The surface this antibody Fv covers is a helix near the target's N-terminus and the loop that follows it, with hydrophobic side chains lying beside polar and positively charged ones. The target is an Fe-S cluster protein from the Parcubacteria group. Nothing here is measured: structures and effects on binding alike come from computational prediction.

Target sequence: MDLYQQNILDYYRHPRCNQKITEANYSAEVSNPLCGDRIEIYLQTSGDKIKQAVWQGEGCVLSLAAADMLAEYLQNKSLTAIDTIDKDWIIKTLGVNPSPSRLKCALLPLEALKKSLANN

Starting binder: VH: QVQLQQSGPRLVRPSQTLSLTCAISGDSLSSSGVKSSWIRQSPSRGLEWLGRTYYWYYWRNEYAVSVKSRITVNPDTSRNQFTLQLNSVTPEDTALYYCARGGPESPDIDLAYWGQGTLVTVSS VL: QSALTQPASVSGSPGQSITISCTGTSSDPGLLLLLTWYQQHPDKAPKVLLYYVSKRPSGVSSRFSGSKSGNTASLTISGLQAEDQADYHCSSYGSRKKYVFGGGTKLTVL

In silico complex, binder last:
Amino acid sequence: MDLYQQNILDYYRHPRCNQKITEANYSAEVSNPLCGDRIEIYLQTSGDKIKQAVWQGEGCVLSLAAADMLAEYLQNKSLTAIDTIDKDWIIKTLGVNPSPSRLKCALLPLEALKKSLANN
Amino acid sequence: QVQLQQSGPRLVRPSQTLSLTCAISGDSLSSSGVKSSWIRQSPSRGLEWLGRTYYWYYWRNEYAVSVKSRITVNPDTSRNQFTLQLNSVTPEDTALYYCARGGPESPDIDLAYWGQGTLVTVSS
Amino acid sequence: QSALTQPASVSGSPGQSITISCTGTSSDPGLLLLLTWYQQHPDKAPKVLLYYVSKRPSGVSSRFSGSKSGNTASLTISGLQAEDQADYHCSSYGSRKKYVFGGGTKLTVL
């Protein structure tokens, strides 16, 4: 098993940001009916700074690992950092190139993140 | 050494609740990230994972879709045990029921230790 | 779909090598990252042989090895012995479930 696969499994099995928070300035839930995954993203902000990013959900290894990697990256970042996160960022961060159907699931956390901001 | 001891009735009537208990020795039920699971085995369906409970920042429960509407897995930290409750059973719930748990030395193996099994028959 | 497919039975003679397959869906070969193999003797609980496809827990003989190619994981038993006669199961992450088991394979040592 290569280092990218080991890293994905580490985030899946030992998530750093799979937590609850009592208040969030931005939040959204998205689901993928093809694989049944569901991801909720919560951002607590102070001004433009993301003080805490957490997620909840159920799904496949890729979806949940990507959610945790994304949330971990966002800690203490400016909200504008979200503009630089796209499909290629997710693929590079995972270190694998999933099939088209699994790519949809791996992108679900990004969809939830973008939706959380679009509601304002 | 980690050991799992199961207890509970072996005969349950249809529509009743199946309740089983798994007592843990050699490890704490609340060890962070260590999953405590229920699995059943029947000739027609083979091994079937039912659900689990574990502590990771807070207590979590996860259930198989096939039984999600009827199942509860509860931790009991004071007795260092966890329970299975399966409501509204039918004869198709007749199976050999196992509890299983991850290892403190190898947290990447979720079903490392198994109980002895309890054959539960659902019949009138 | 999310089920893992195993052959119902395999057989071999003492000293030979045999291989048991566990095949998932063709659309996501990464789903087998958590693939685990179990050995189950009659009237006993399953015992972990391999996890993460090919890693052996302490106390498991090096005669048991694992590999993956595409959507198929393989358990290889070399130097087959009479006590290897048992049922063998695979498990992995299913699309909407945390675990799914294969149907099991009965190994007969001739």
């Amino acid at each position: 098993m290569d280092l990218y696969q080991q890293n994905i499994l580490d985030y899946y099995r030992h998530p750093r940001c799979n937590q609850k928070i009592t208040e969030a300035n931005y939040s959204a839930e998205v689901s993928n009916p093809l694989c049944g995954d569901r991801i909720e993203i919560y951002l607590q902000t102070s001004g433009d700074k993301i003080k805490q990013a957490v997620w909840q959900g159920e799904g496949c290894v890729l979806s949940l690992a990507a959610a945790d990697m994304l949330a971990e990256y966002l800690q203490n970042k400016s909200l504008t950092a979200i503009d630089t996160i796209d499909k290629d960022w997710i693929i590079k961060t995972l270190g694998v190139n999933p099939s088209p159907s699994r790519l949809k699931c791996a992108l679900l956390p990004l969809e939830a993140l973008k939706k959380s901001l679009a509601n304002n | 050494q980690v050991q799992l001891q199961q207890s509970g009735p072996r005969l349950v009537r249809p529509s009743q609740t199946l309740s089983l208990t798994c007592a843990i020795s050699g490890d704490s039920l609340s060890s962070s990230g260590v999953k405590s699971s229920w699995i059943r085995q029947s000739p027609s369906r083979g091994l079937e994972w039912l659900g689990r409970t574990y502590y990771w920042y807070y207590w979590r429960n996860e259930y198989a879709v096939s039984v999600k509407s009827r199942i509860t897995v509860n931790p009991d930290t004071s007795r260092n045990q966890f329970t299975l409750q399966l409501n509204s059973v039918t004869p198709e719930d007749t199976a050999l029921y196992y509890c299983a748990r991850g290892g403190p030395e190898s947290p990447d193996i979720d079903l490392a230790y198994w109980g002895q099994g309890t054959l539960v028959t659902v019949s009138s | 779909q999310s089920a893992l497919t195993q052959p119902a039975s395999v057989s071999g003679s003492p000293g030979q090598s045999i291989t048991i397959s566990c095949t998932g869906t063709s659309s996501d070969p990464g789903l087998l990252l958590l693939l685990t193999w179990y050995q189950q003797h009659p009237d006993k609980a399953p015992k972990v042989l391999l996890y993460y496809v090919s890693k052996r827990p302490s106390g498991v003989s090096s005669r048991f090895s694992g590999s993956k190619s595409g959507n198929t994981a393989s358990l290889t038993i070399s130097g087959l012995q009479a006590e290897d006669q048992a049922d063998y199961h695979c498990s992995s992450y299913g699309s909407r479930k945390k675990y799914v088991f294969g149907g099991g394979t009965k190994l007969t040592v001739l």

H: and L: mark heavy- and light-chain residues, numbered sequentially along each chain; target residues have no prefix. At the start, H:Asp108, H:Asp110 and L:Tyr52 surround the target's Arg13, light-chain leucines cover Leu9 and Tyr12, and CDR-H2 follows the loop from His14 to Lys20. Each variant is built on and compared with the template, the best design so far.

## Two light-chain tyrosines

What does L:Y52R/L:Y93F do? It is predicted to diminish binding. L:Tyr52 lies against Met1, Leu9 and Arg13 and hydrogen-bonds to Arg13, while L:Tyr93 rests on Tyr12. The variant cannot be placed reliably. Arginine would bring positive charge close to Arg13, a plausible cost, though its effect cannot be separated from the hydroxyl lost at L:93.

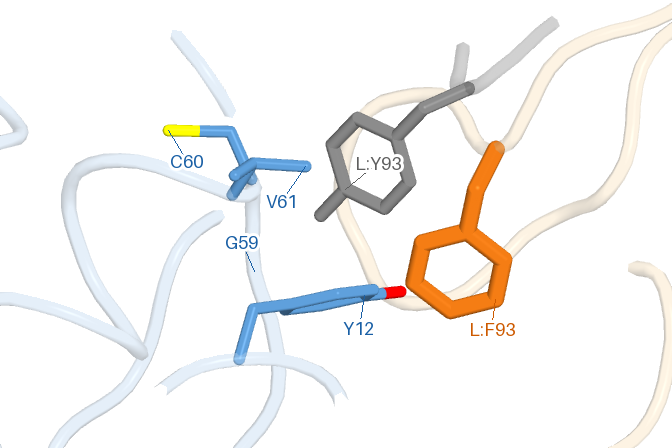
L:Y93F overlaid on the template's pose, with the old side chain gray, the new one orange, and target Tyr12, Gly59, Cys60 and Val61 blue. These views use one predicted model apiece and draw its polar contacts as dashes; the text counts only contacts that most of the models share.

## Methionine and leucine

How does H:W56M/L:G94L fare? It comes out far ahead in the prediction and becomes the template. H:Trp56 contacts His14 and Pro15 and hydrogen-bonds to the Pro15 backbone; the slimmer methionine keeps only the packing on Pro15, and H:Tyr57 takes over the bond. Neither residue at L:94 contacts the target steadily, but L:Arg96 gains a bond to the backbone of target Leu34, while some light-chain packing on the helix is lost. Replacing glycine may stiffen CDR-L3, yet the contacts do not clearly explain so large a gain.

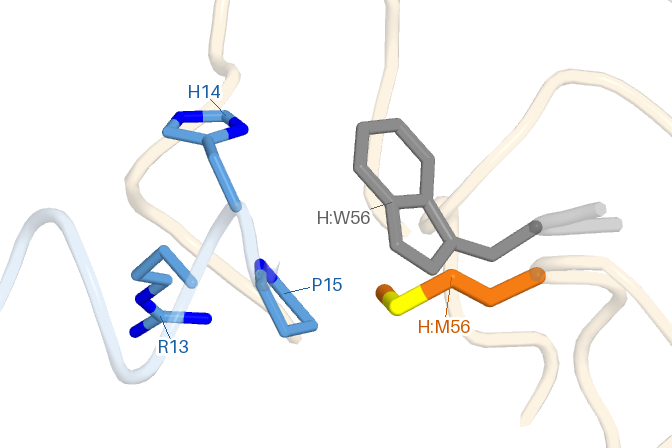
H:W56M beside target Arg13, His14 and Pro15.

## Across two heavy-chain loops

What follows from H:Y58Q/H:D110Y? The variant is predicted to bind far worse. In the template, H:Tyr58 leans on Gln19 and Lys20, and H:Asp110 forms a salt bridge with Arg13. No dependable pose emerges, but glutamine lacks the ring's broad face and tyrosine cannot supply the negative charge.

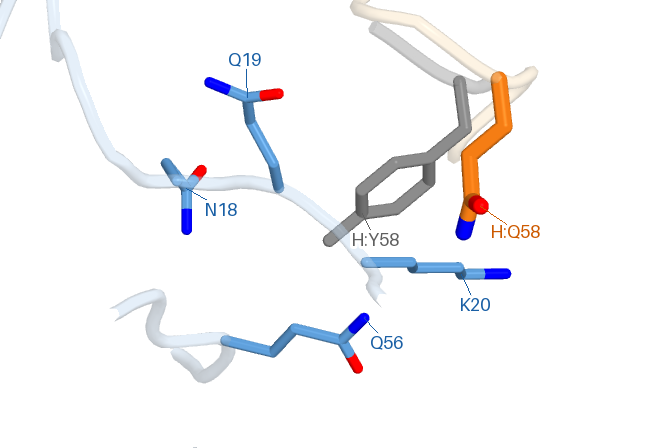
H:Y58Q overlaid on the template's pose, near target Gln19, Lys20 and Gln56.

## Asparagine and valine

Where does H:Y57N/L:G30V rank? It falls far behind in the prediction, with an uncertain pose. H:Tyr57 both bonds to the Pro15 backbone and touches Gln19, a span asparagine is probably too short to cover. L:Gly30 has no lasting target contact, and valine's share in the result is unknown.

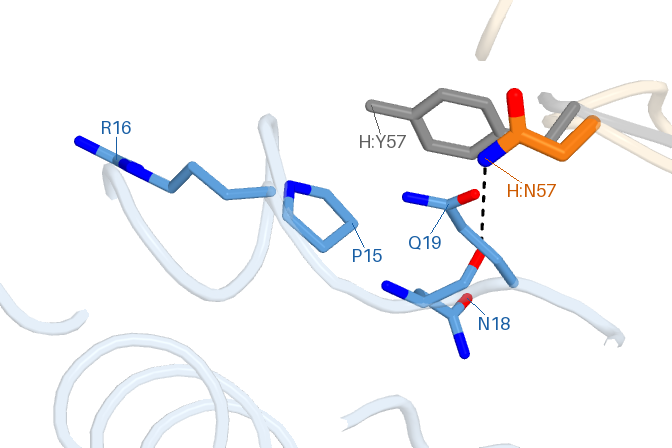
H:Y57N with target Pro15, Arg16, Asn18 and Gln19.

## A tyrosine in each chain

What about H:Y58S/L:Y93M? It is predicted to diminish binding sharply. Serine is too small to reproduce the ring's cover of Gln19 and Lys20, whereas L:Tyr93 only grazes Tyr12 and Gly59 in this template. That suggests the heavy-chain mutation costs more, although no trustworthy pose confirms it.

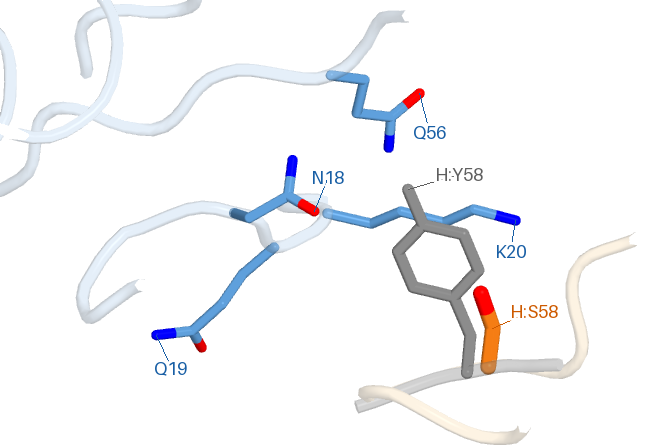
H:Y58S superimposed on the template, beside target Gln19, Lys20 and Gln56.

## Charges in the CDR3 loops

How does H:D108Y/L:R96L compare? It is predicted to bind much worse, and its contacts are unresolved. H:Asp108 bonds to Arg13 through its own backbone. L:Arg96 bonds to the backbone of target Pro33 and Leu34 and lies along Leu34 and Cys35. Leucine's side chain cannot donate hydrogen bonds, and tyrosine replaces a negative charge near Arg13 with bulk; either could hurt.

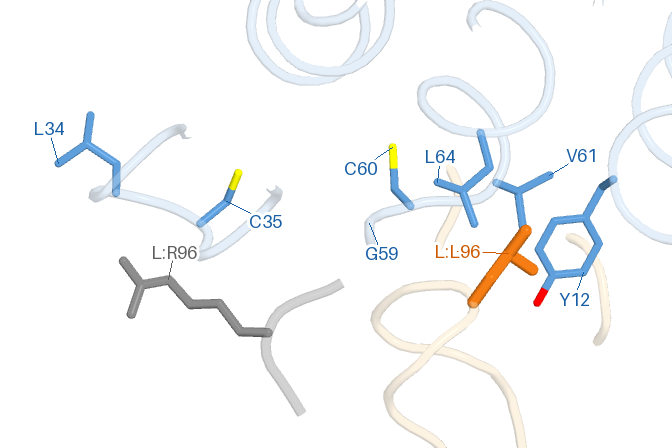
L:R96L in the template's pose, among target residues including Tyr12, Leu34 and Cys35.

## Trading ring and charge

What is the effect of H:Y57R/L:R96F? It comes out far behind in the prediction. Both original residues bond to target backbone, H:Tyr57 at Pro15 and L:Arg96 at Pro33 and Leu34. The new arrangement is uncertain, but phenylalanine has no side-chain donor, and arginine may suit the already basic loop poorly.

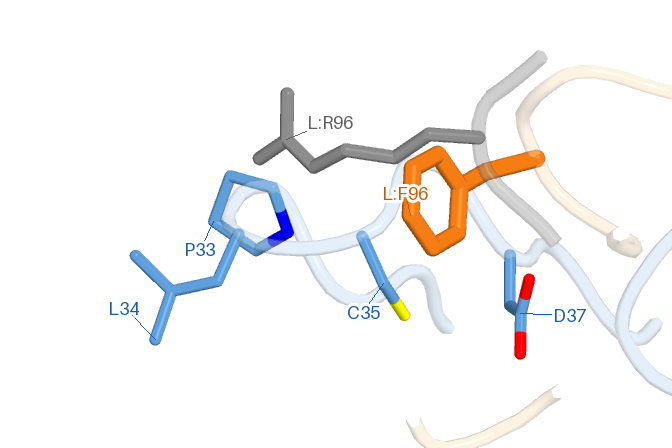
L:R96F overlaid on the template, near target Pro33, Leu34, Cys35 and Asp37.

## Two basic side chains

Does H:R60Q/L:K55W change the picture? It is predicted to diminish binding greatly, leaving no reliable pose. H:Arg60 hydrogen-bonds to both the backbone and side chain of Asn18, which the shorter glutamine may fail to reach. L:Lys55 merely brushes Met1, though a bulky tryptophan there could carry its own cost.

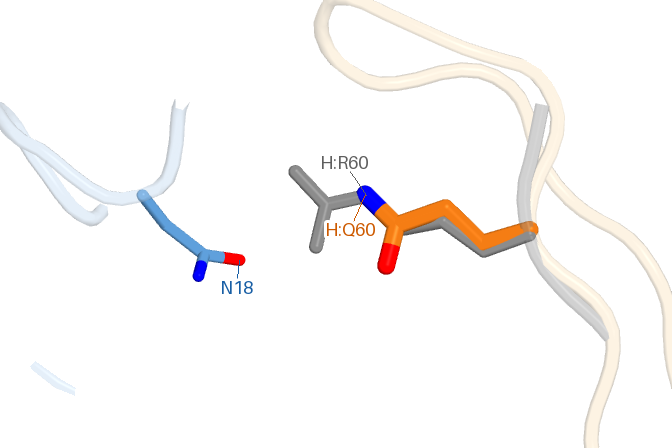
H:R60Q placed in the template's pose beside target Asn18.

## Aspartate and alanine

How does H:Y58D/H:D110A perform? It is predicted to bind far worse. Aspartate at H:58 could in principle pair with Lys20, but it gives up the ring that covers Gln19 and Lys20, while alanine removes a salt bridge to Arg13. The model offers no firm placement to support a new pairing.

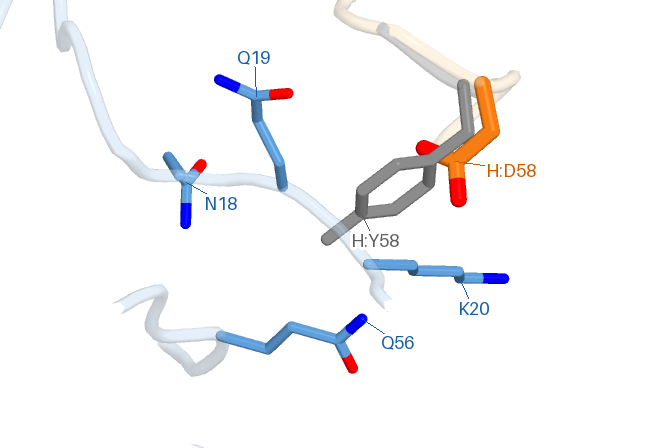
H:Y58D overlaid on the template, with target Gln19, Lys20 and Gln56.

## An arginine in each chain

What happens with H:Y57R/L:S27R? It lands far behind in the prediction. The binder shifts, and H:Arg57 only skims Arg16, in place of tyrosine's contacts with Pro15 and Gln19. L:Arg27 just reaches target Leu34, where serine has no steady contact. Packing is also lost between H:Met56 and Pro15, H:Tyr58 and Lys20, and L:Leu34 and Val61, so faint contacts appear to replace substantial ones.

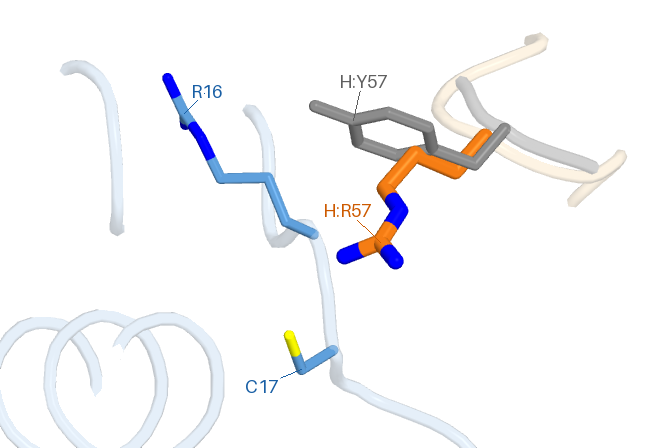
H:Y57R near target Arg16 and Cys17, with the template laid onto the new pose.

## Leucine and asparagine

Where does H:Y58L/H:D110N stand? It is predicted to diminish binding steeply, and its pose is unsettled. Leucine is hydrophobic but lacks the flat ring that meets Gln19 and Lys20. Asparagine keeps aspartate's shape without its charge for Arg13. At least one of these seemingly mild substitutions appears poorly tolerated.

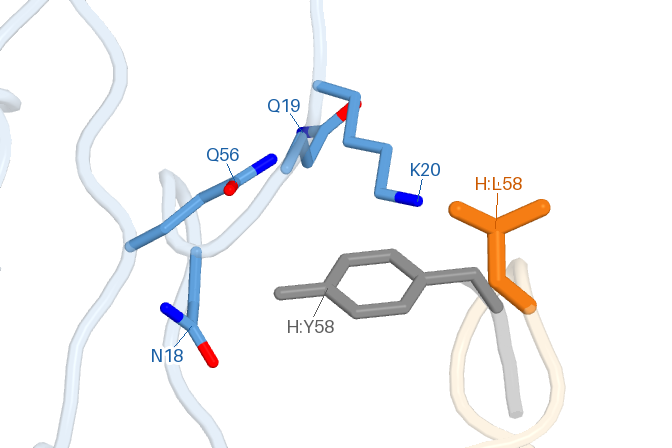
H:Y58L superimposed on the template, near target Gln19, Lys20 and Gln56.

## Branched side chains for rings

What does H:Y58I/L:Y52L bring? The variant is predicted to bind much worse. L:Tyr52 touches Leu9 and hydrogen-bonds to Arg13, and leucine could preserve only the first role. Isoleucine at H:58 again removes the ring beside Gln19 and Lys20. With no credible pose, both remain possible causes.

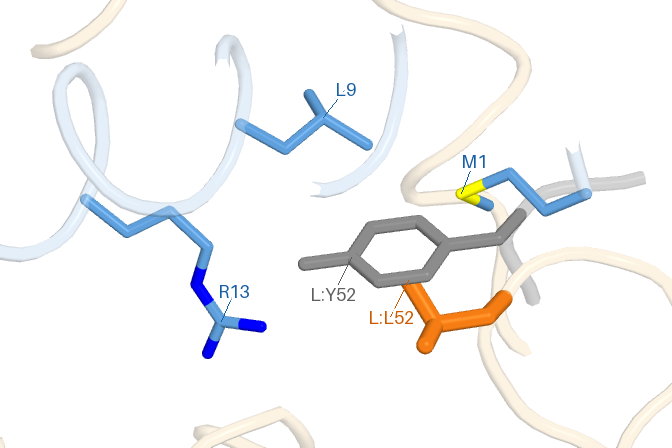
L:Y52L with target Met1, Leu9 and Arg13.

## Across two light-chain loops

And L:Y52L/L:R96Q? It comes out far behind in the prediction, without a well-defined placement. H:Tyr58 stays this time, but the hydroxyl that bonds to Arg13 goes. Glutamine can donate hydrogen bonds, yet may lack arginine's reach to the backbone of target Pro33 and Leu34.

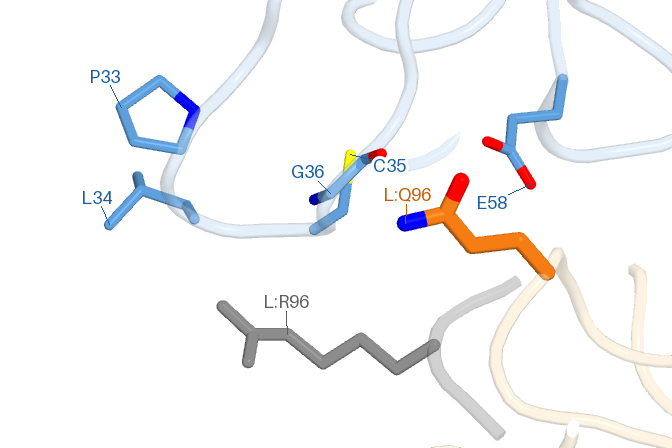
L:R96Q in the template's pose, near target Pro33, Leu34, Cys35 and Glu58.

## Around target Arg13

How does H:D108N/L:Y52W turn out? It is predicted to bind far worse. Asparagine could keep the backbone bond from H:108 to Arg13, but removes a nearby negative charge. Tryptophan stays aromatic but is larger and lacks tyrosine's hydroxyl. The new contacts are uncertain, so a disturbed fit around Arg13 is only an inference.

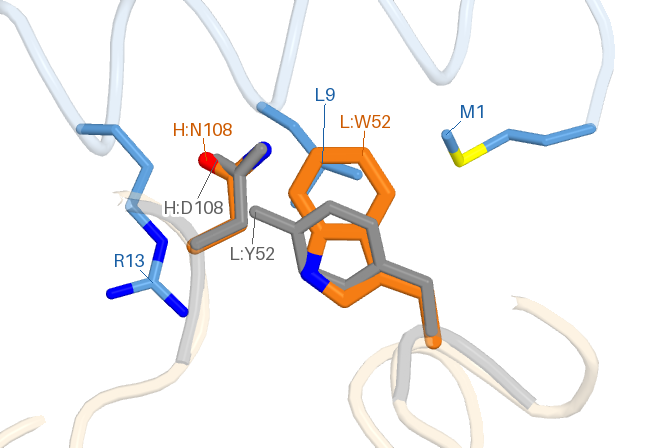
L:Y52W and H:D108N overlaid on the template, with target Met1, Leu9 and Arg13.

## Hydrophobic exchanges

What comes of H:M56I/L:L33M? It is predicted to diminish binding heavily. H:Met56 sits on Pro15 and L:Leu33 on Gln5 and Leu9, and neither replacement can be located with confidence. Both are hydrophobic, but one adds branching and the other removes it, suggesting that shape matters at one or both sites.

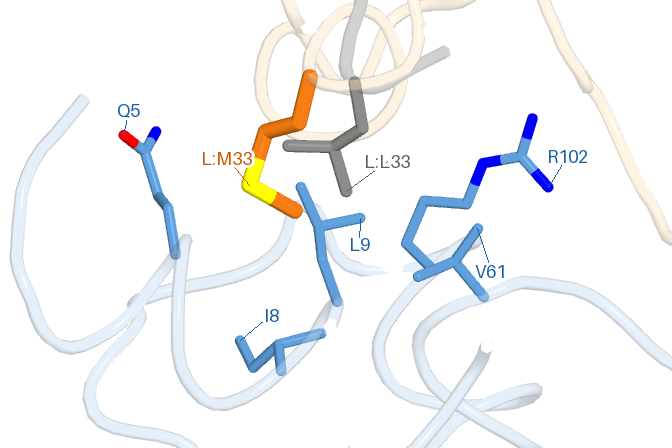
L:L33M among target Gln5, Ile8, Leu9, Val61 and Arg102.

## Leucine and threonine

How does L:G30L/L:Y93T compare? It is predicted to boost binding and becomes the template. Where glycine makes no stable contact, L:Leu30 nestles against Val61 and Leu62. L:Thr93, like the tyrosine, only grazes Tyr12. The pose shifts: H:Asp108 gains a salt bridge to Arg13, H:Tyr57 moves its backbone bond from Pro15 to Arg16, and L:Leu34 and L:Tyr52 release Val61 and Leu9, respectively. The new hydrophobic contact plausibly helps, though neither mutation is tested alone.

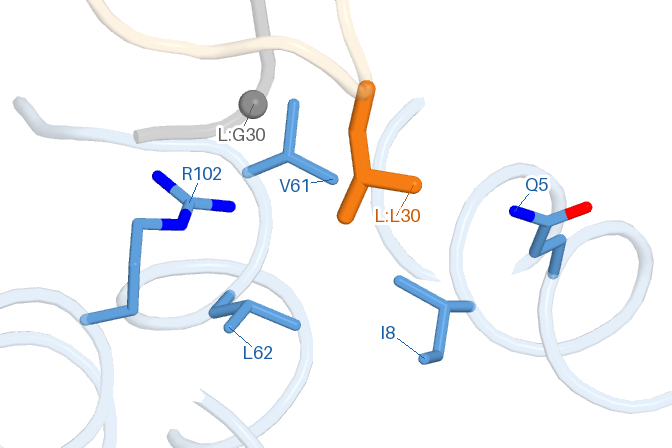
L:G30L with target Gln5, Ile8, Val61, Leu62 and Arg102.

## Two acidic side chains

What does L:L31D/L:T93E do? It comes out ahead in the prediction, and both mutations are kept. L:31 trades packing on Tyr12 and Val61 for a salt bridge with Arg102. L:Glu93 turns threonine's glancing contact with Tyr12 into packing and a hydrogen bond. L:Asp28 leaves Val61 for Ser99 and Arg102, L:Leu30 also loses Val61, and H:Tyr57 regains its Pro15 bond. Together, these polar contacts seem to outweigh the lost hydrophobic ones.

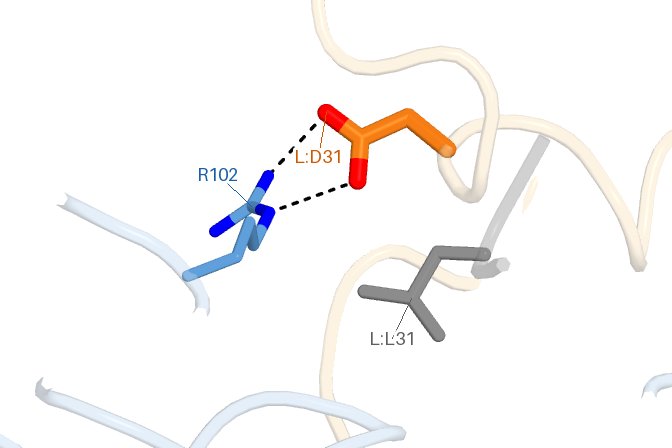
L:L31D beside target Arg102, with the previous template laid onto the new pose.

## What the target asks of a binder

The best design in the series carries H:W56M/L:G30L/L:L31D/L:Y93E/L:G94L. It is predicted to bind far better than the start, with a confidently modelled interface.

Its sequence: VH: QVQLQQSGPRLVRPSQTLSLTCAISGDSLSSSGVKSSWIRQSPSRGLEWLGRTYYMYYWRNEYAVSVKSRITVNPDTSRNQFTLQLNSVTPEDTALYYCARGGPESPDIDLAYWGQGTLVTVSS VL: QSALTQPASVSGSPGQSITISCTGTSSDPLDLLLLTWYQQHPDKAPKVLLYYVSKRPSGVSSRFSGSKSGNTASLTISGLQAEDQADYHCSSELSRKKYVFGGGTKLTVL

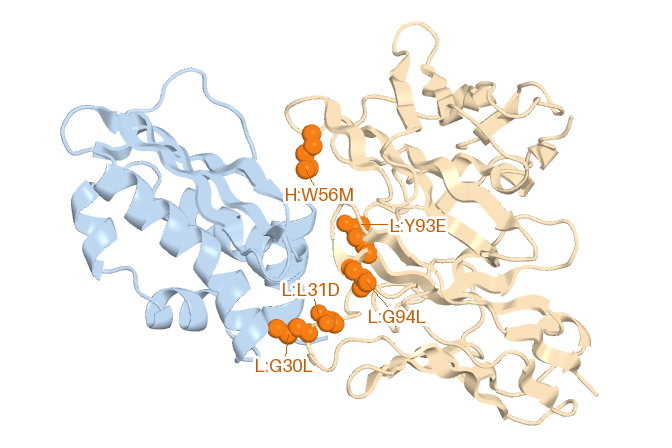
The whole complex, with the target pale blue, the binder pale orange, and side chains that differ from the start as orange spheres.

The predictions favor acidic side chains facing the target's helical arginines: H:Asp108 and H:Asp110 at Arg13, supported by L:Tyr52, and L:Asp28 and L:Asp31 at Arg102. Along the loop from Pro15 to Lys20, they favor methionine at H:56, tyrosines at H:57 and H:58, and a long hydrogen-bond donor, H:Arg60, at Asn18.

Leucines at L:30, L:33 and L:34 suit the hydrophobic surface formed by Leu9, Tyr12, Leu62 and Val96. CDR-L3 supplies long polar side chains, with L:Glu93 bonding to Tyr12, L:Arg96 now reaching Asn18, and L:Lys97 pairing with Glu58.

The predictions disfavor removing negative charge around Arg13, replacing the tyrosines at H:57, H:58 or L:52, and substituting the arginines at H:60 or L:96, even with chemically related residues. Because every variant pairs two mutations, these preferences are firmer for the combinations than for any single position.